# Changing a nanobody against a bacterial DUF4258 protein

The target is a bacterial DUF4258 domain-containing protein, possibly just one domain of it: MKFSKHAKDKLNLYGTTEEVLQEALRKPLYICRDYEKFSTVYIVELEGKIFSVVVKDNTIITIYRTDLNRLNSRIKSGRWNCWSCN

The starting binder is a 125-residue nanobody: QVQLVESGGGSVQAGGSLRLSCAASGNTSSLAAMGWFRQGPGKEREGVASIWIRLGGTYYTDSVKGRFTISQDNAKNTIYLQMNSLKPEDTAMYFCAGRRQLGPGYLSVSSYDYWGRGTQVTVSS

Predicted structure:
Amino acid sequence: MKFSKHAKDKLNLYGTTEEVLQEALRKPLYICRDYEKFSTVYIVELEGKIFSVVVKDNTIITIYRTDLNRLNSRIKSGRWNCWSCN
Amino acid sequence: QVQLVESGGGSVQAGGSLRLSCAASGNTSSLAAMGWFRQGPGKEREGVASIWIRLGGTYYTDSVKGRFTISQDNAKNTIYLQMNSLKPEDTAMYFCAGRRQLGPGYLSVSSYDYWGRGTQVTVSS
């Protein structure tokens, strides 16, 4: 899976690496589908913190800290649908 | 398949407390959310509380806010319902339920895939 330039900048911002993130993506907490942007969002845990990893066309395009209020809003509106993936 | 087994029901006087437990077994890694539902005499089954597994988001029906607390112990694949300040109108069969998705209808019966057999809670005056 490729990392965009923006995603690489986010890795530096969060003090992590492509290798660490790719390992977390093998055991995500949830996988969500964004029906507005047609992307996949992996919800992962890294060192006790929860991150959302946005993937489109086999490319990680951005990474951000998961906000439970925003996640709830996306699910409640039906924009996102999420599955547990252990 | 996921199996759900409730425990902790019983009889209590108004103002009392009870703690329900629901243990999940089987393919528990497929559970995205779990919840508690109840059905009183002559009433439809209604959602009481739900919780997002691991993420911890919670949702409550208005009539129990401030009195009931849902929680989870993921190491034991178990959720709990702490019921405080119980009222006679809380008398019902309480059911544990599980679902594979985080989607709309957090307290909707039709949104849940797996169901326990229920445990009776009776609150007397």

The target site combines a helix bearing Leu68, Leu71, Asn72, Ile75 and Lys76 with strands bearing Leu29, Tyr30, Ile50 and Trp80 through Trp83. Gly78, Ser84 and Asn86 lie in loops. The nanobody approaches with its three binding loops, CDR1, CDR2 and CDR3, and numbering is sequential along each chain.

Each trial changes the nanobody and compares it with the parent, the best design so far. All structures and outcomes here come from computation, not experiment.

## Arg54→Ser, Leu55→Val and Pro104→Ala

In CDR2, Arg54 lies against target Leu29 and forms a salt bridge with Glu45, while Leu55 rests on target Tyr30. CDR3's Pro104 grazes target Ile75, Lys76 and Gly78. Is shrinking all three good or bad for binding?

Bad, by prediction, and the variant has no reliable pose. Giving up a charge pair and some greasy surface could explain it.

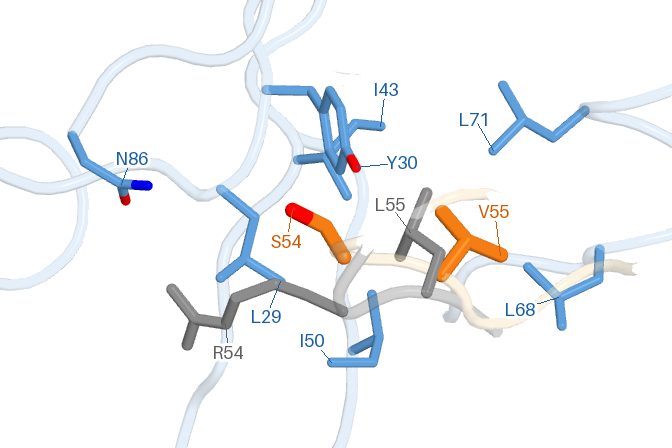
Leu55→Val and Arg54→Ser, overlaid on the parent's pose near target Leu29, Tyr30 and Ile50, with old side chains gray, new ones orange and target residues blue. Each close-up shows one of several predicted models, with close polar atoms joined by dashes; the description keeps to bonds found in a majority of the models.

## Ile53→Val, Leu55→Ile and Pro104→Val

CDR2's Ile53 hydrogen-bonds through its backbone to target Tyr30, which Leu55 also touches. Pro104 skims the end of the target helix. Is this variant worth synthesizing for tighter binding?

No, it is predicted to bind worse, and its placement is uncertain. All three remain hydrophobic, so shape may be the issue.

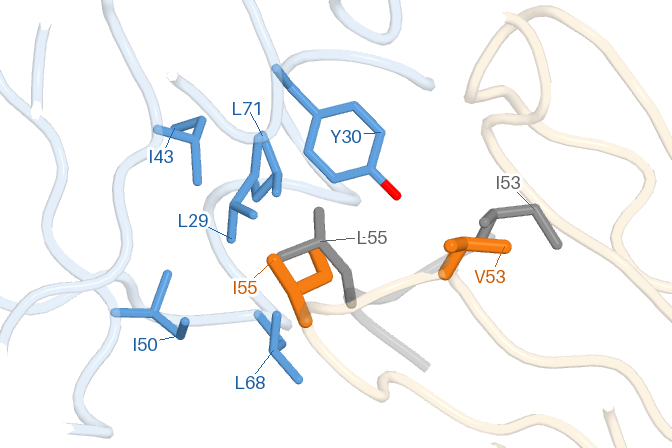
Leu55→Ile and Ile53→Val beside target Leu29, Tyr30 and Ile50.

## Ile53→Leu and Leu102→Phe

Ile53 has its backbone bond to target Tyr30. CDR3's Leu102 nestles among target Tyr30, Ile75 and Cys82, pairing backbones with Cys82. Gain, loss or wash?

A predicted loss, with no dependable pose. A rigid ring may crowd leucine's niche, though the change at 53 could also be responsible.

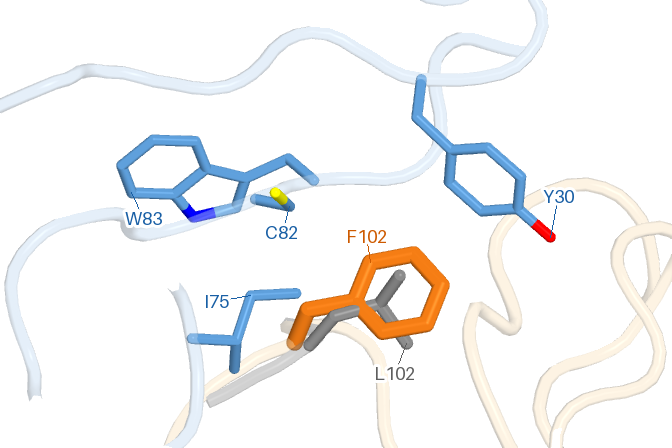
Leu102→Phe among target Tyr30, Ile75, Cys82 and Trp83.

## Pro104→Ile

Pro104 only brushes target Ile75, Lys76 and Gly78. Is a larger hydrophobic residue here good or bad?

Bad, in the model, and no convincing complex emerges. This change stands alone, so perhaps the loop has little room for a branched side chain.

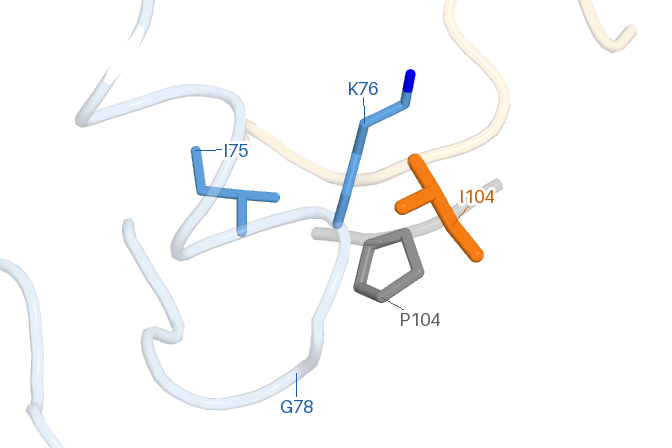
Pro104→Ile near target Ile75, Lys76 and Gly78.

## Gln101→Ser and Pro104→Gly

CDR3's Gln101 hydrogen-bonds to target Asn81 and leans on Trp83, while Pro104 makes only glancing contact. Is the pair worth making?

Yes, it is predicted to bind better and becomes the parent. Ser101 keeps target Trp83 but loses Asn81, and Gly104 has no lasting contact. Binder Gly103 now bonds to Asn81 through its backbone, and binder Leu55 reaches target Ile50. Glycine's flexibility may let CDR3 settle, although the two changes share the credit.

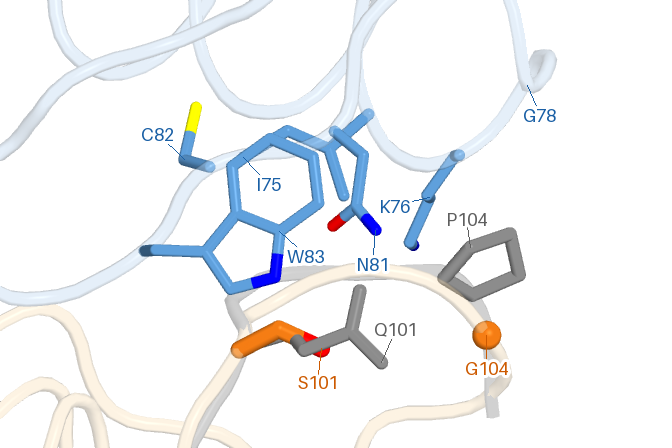
Gln101→Ser and Pro104→Gly near target Ile75, Gly78, Asn81 and Trp83.

## Trp52→Thr and Leu55→Ile

CDR2's Trp52 spreads across target Leu68, Leu71, Asn72 and Ile75. Leu55 now touches target Tyr30, Ile50 and Leu68. Quick check: gain, loss or wash?

A large predicted loss, leaving no trustworthy pose. Threonine is probably too small to cover the helix face as tryptophan does, and the branching at 55 may add to the cost.

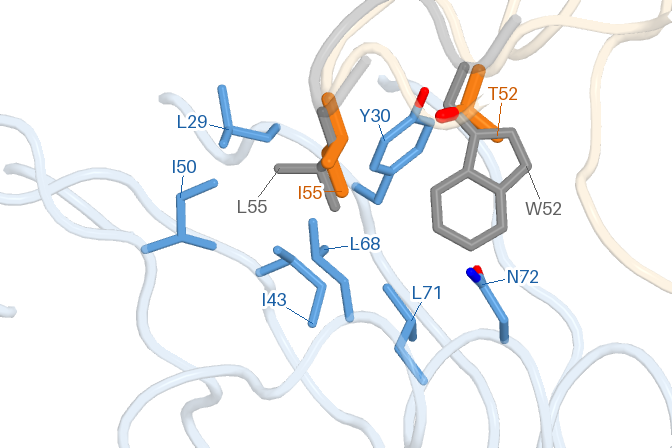
Leu55→Ile and Trp52→Thr near target Tyr30, Ile50, Leu68 and Leu71.

## Ile53→Trp

In this parent, Ile53 scarcely meets target Tyr30. Is a big aromatic ring good or bad here?

Bad, the prediction says. Trp53 makes a backbone hydrogen bond to Tyr30, but its ring finds nothing to lie against. The contacts do not explain the decline.

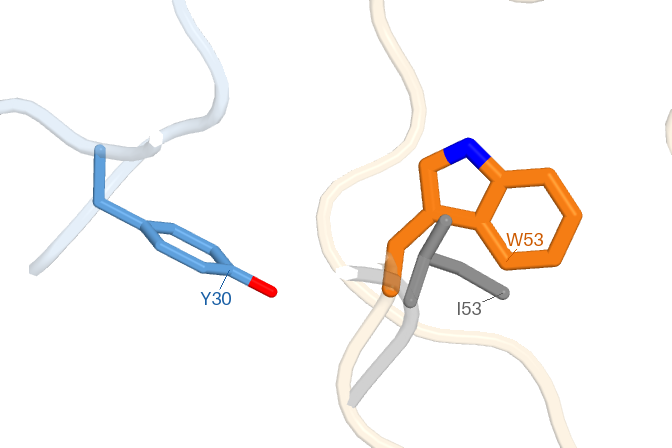
Ile53→Trp beside target Tyr30.

## Ser29→His, Arg54→Leu and Ser101→Arg

CDR1's Ser29 bonds through its backbone to target Ser84. Arg54 lies on target Leu29 and Tyr30 and hydrogen-bonds to Tyr30 and Ser84. Ser101 touches target Trp83. Is this one worth synthesizing?

No, it is expected to bind far worse. His29 keeps its bond and adds target Asn86, and Arg101 engages both Asn81 and Trp83. Leu54 still touches its hydrophobic neighbors but loses arginine's hydrogen bonds. Elsewhere, binder Ala32 and Gly103 lose their bonds to target Tyr30 and Asn81, and binder Tyr106 leaves target Ile75. That wider loosening probably outweighs the additions.

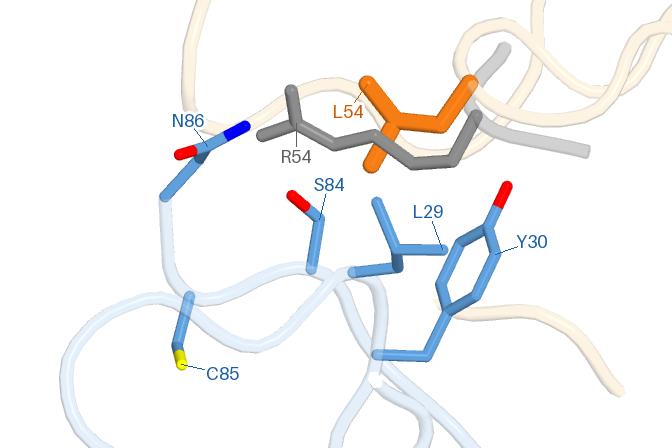
Arg54→Leu near target Leu29, Tyr30 and Ser84.

## Tyr106→Asn

CDR3's Tyr106 hydrogen-bonds to target Asn72 and rests against Asn72, Ile75 and Lys76. Gain, loss or wash?

A large predicted gain, and this becomes the parent. Asn106 retains only the hydrogen bond to Asn72. Losing contacts does not itself explain the gain, but a compact amide may satisfy this polar spot without crowding the helix.

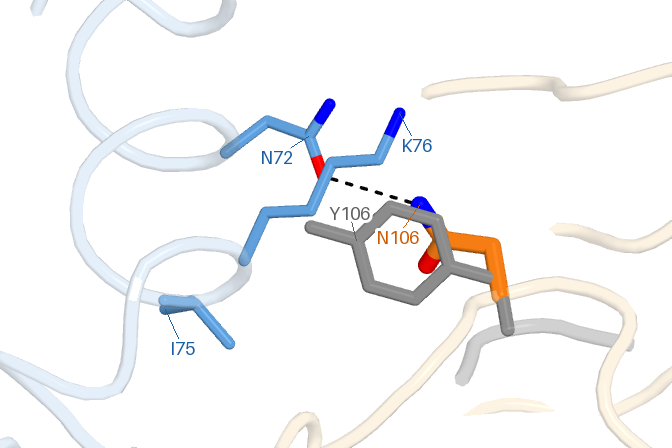
Tyr106→Asn beside target Asn72, Ile75 and Lys76.

## Ser30→Arg

CDR1's Ser30 lightly brushes target Ser84 and Asn86. Is a long, charged side chain good or bad for binding?

Bad, as modelled. Arg30 merely grazes Ser84, so it seems to bring bulk and charge without finding a partner.

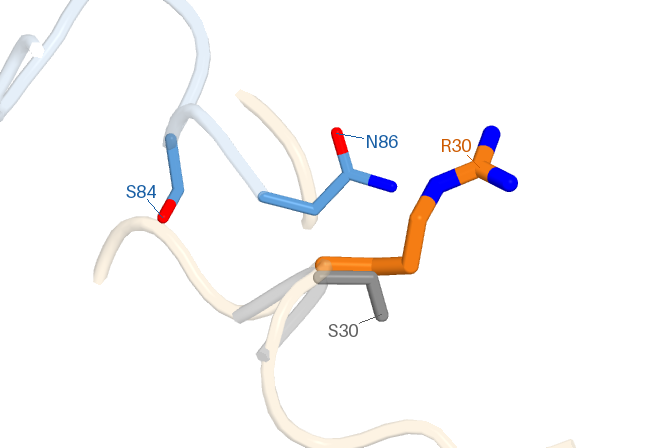
Ser30→Arg near target Ser84 and Asn86.

## Trp52→Phe and Asn106→Val

Trp52 covers the target helix from Leu68 to Ile75, and Asn106 bonds to Asn72 on that same helix. Would this variant repay synthesis?

No, predicted binding is far worse and the pose is unresolved. Phenylalanine offers less surface, and valine's side chain cannot hydrogen-bond, so both holds on the helix may weaken.

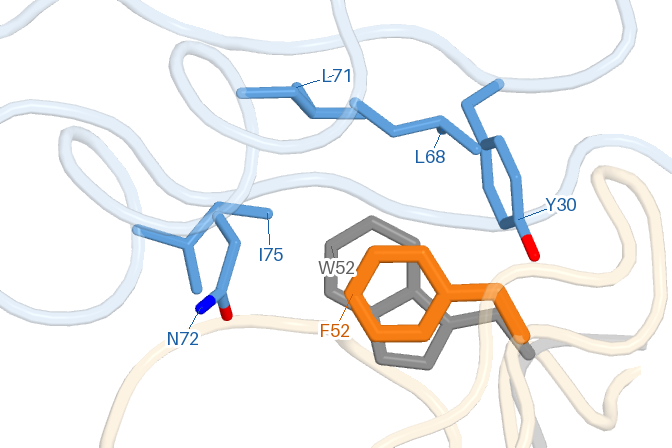
Trp52→Phe by target Leu68, Leu71, Asn72 and Ile75.

## Ser30→Arg, Trp52→Phe and Ser101→Arg

Ser30 sits at the fringe by target Ser84 and Asn86, Trp52 lies on the target helix, and Ser101 meets target Trp83. Gain, loss or wash?

A large computed loss, with no credible placement. Arg30 was already unfavorable alone, and the smaller ring at 52 plausibly compounds it.

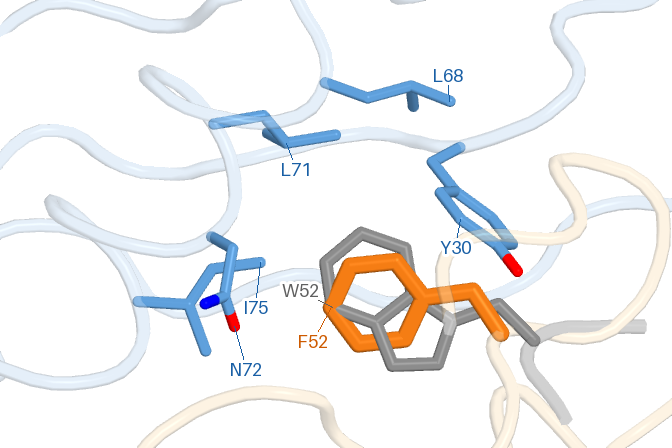
Trp52→Phe near target Tyr30, Leu68, Leu71 and Ile75.

## Trp52→Phe and Gly103→His

Trp52 contacts target Leu68, Leu71, Asn72 and Ile75, while CDR3's Gly103 has a backbone bond to target Asn81. Good or bad?

Very bad, by prediction. Phe52 only skims target Tyr30 and Asn72, binder Arg54 lets go of Tyr30, and binder Leu55 loses target Ile43. On the other side, His103 bonds to and lies against target Asn81, and binder Ala32 and Ser101 pick up target Ser84 and Cys82. Those additions apparently cannot make up for CDR2's weakened grip.

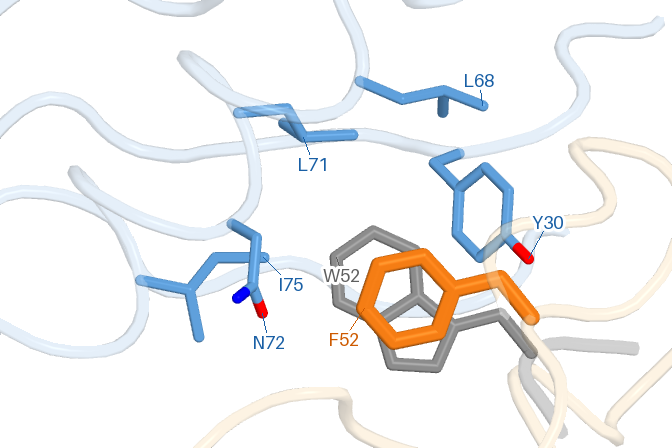
Trp52→Phe with target Tyr30, Leu68, Leu71, Asn72 and Ile75.

## Ile53→Thr, Ser101→Arg and Gly103→His

Ile53 and Gly103 make backbone bonds to target Tyr30 and Asn81 respectively, and Ser101 touches target Trp83. Is the trio worth synthesizing?

Yes, likely so: predicted binding improves, and it becomes the parent. Thr53 preserves the Tyr30 bond, and Arg101 bonds to Asn81 while resting on Trp83. His103 lies against target Gly78 and Asn81 and bonds to Gly78's backbone. Binder Gly104 also gains a backbone bond with target Ile75.

This richer polar network may explain the improvement, though no change is isolated. Arg101 and His103 each appeared in losing variants, so their context seems to matter.

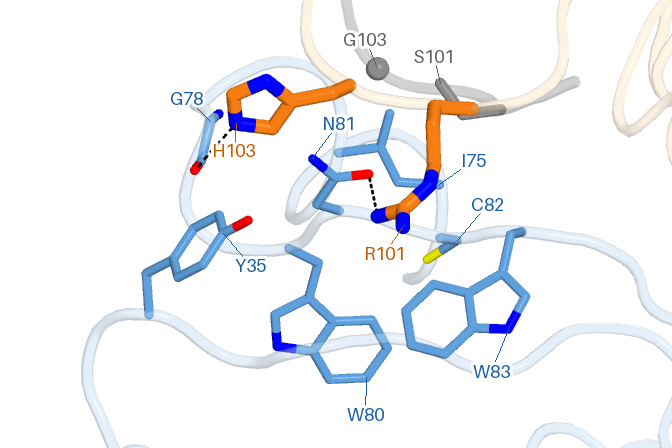
Gly103→His and Ser101→Arg near target Gly78, Asn81 and Trp83.

## Arg101→Asp and Leu102→Ile

Arg101 engages target Asn81 and Trp83. Leu102 fits among target Tyr30, Ile75 and Cys82, with a backbone bond to Cys82. Gain, loss or wash?

A large loss in the model. Asp101 holds Asn81 but leaves Trp83, while Ile102 keeps only Ile75 and the backbone bond. Binder His103 loses its bond to target Gly78, though binder Leu31 gains one to target Ser84. Losing contact with both aromatic rings is a plausible cause.

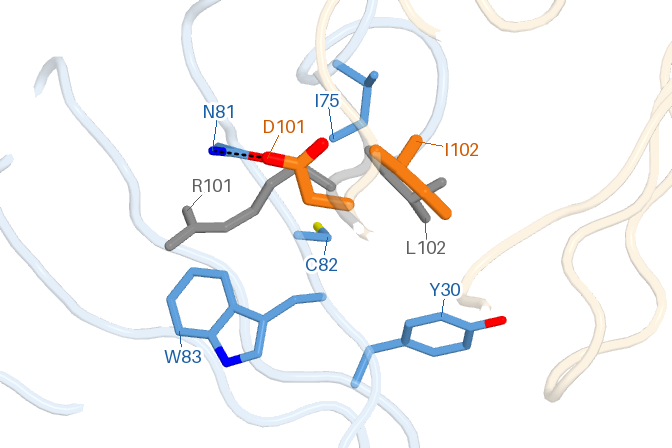
Leu102→Ile and Arg101→Asp near target Tyr30, Ile75, Asn81 and Trp83.

## Ser29→Thr and Arg100→Phe

Ser29 has a backbone bond to target Ser84 and touches Asn86. CDR3's Arg100 just grazes target Cys82, Trp83 and Ser84. Good or bad for binding?

Bad, according to the prediction. Both new residues repeat the old contacts, but binder His103 comes away from target Gly78. The cost may be an indirect shift in CDR3.

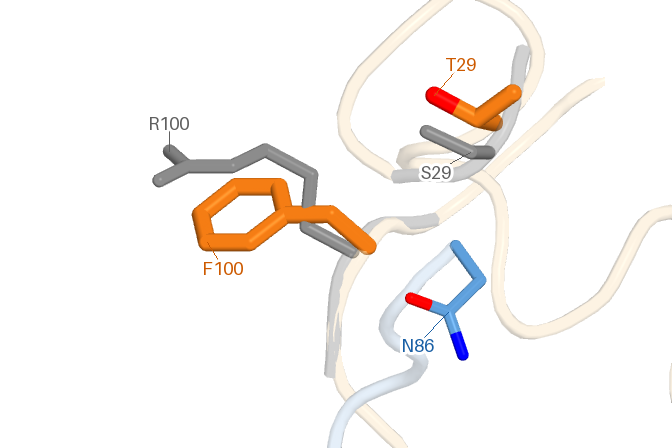
Ser29→Thr and Arg100→Phe with target Asn86.

## The final design

The best design overall carries Ile53→Thr, Gln101→Arg, Gly103→His, Pro104→Gly and Tyr106→Asn. It is predicted to bind far better than the start, with a confidently modelled interface.

Its sequence is: QVQLVESGGGSVQAGGSLRLSCAASGNTSSLAAMGWFRQGPGKEREGVASIWTRLGGTYYTDSVKGRFTISQDNAKNTIYLQMNSLKPEDTAMYFCAGRRRLHGGNLSVSSYDYWGRGTQVTVSS

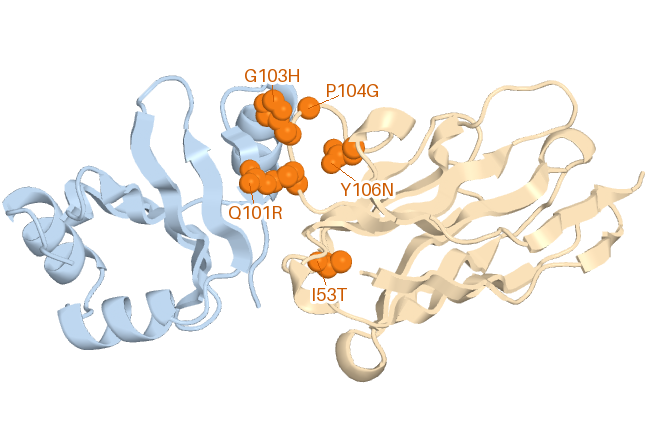
The whole final complex, with the target pale blue, the binder pale orange and side chains that differ from the start as orange spheres.

## What this target wants

The predictions favor a hydrophobic center with a polar rim. Binder Trp52 covers the target helix, while leucines at 55 and 102 meet target Tyr30 and its neighbors. Every variant replacing one of these three fares worse, although always alongside other changes. The same is true of Arg54, which lies on target Leu29 and Tyr30.

Backbone bonds tie binder positions 32, 53 and 54 to target Tyr30, position 29 to Ser84, and position 102 to Cys82. In CDR3, the predictions favor glycine at 104 and, as a set with Thr53, Arg101 and His103 reaching target Asn81, Trp83 and Gly78. The clearest single preference is a small amide at 106, bonded to target Asn72.

They argue against shrinking Trp52, reshaping either leucine, or placing isoleucine at 104, tryptophan at 53 or arginine at 30. On this surface, a side chain that fits tends to be favored over one that is simply bigger.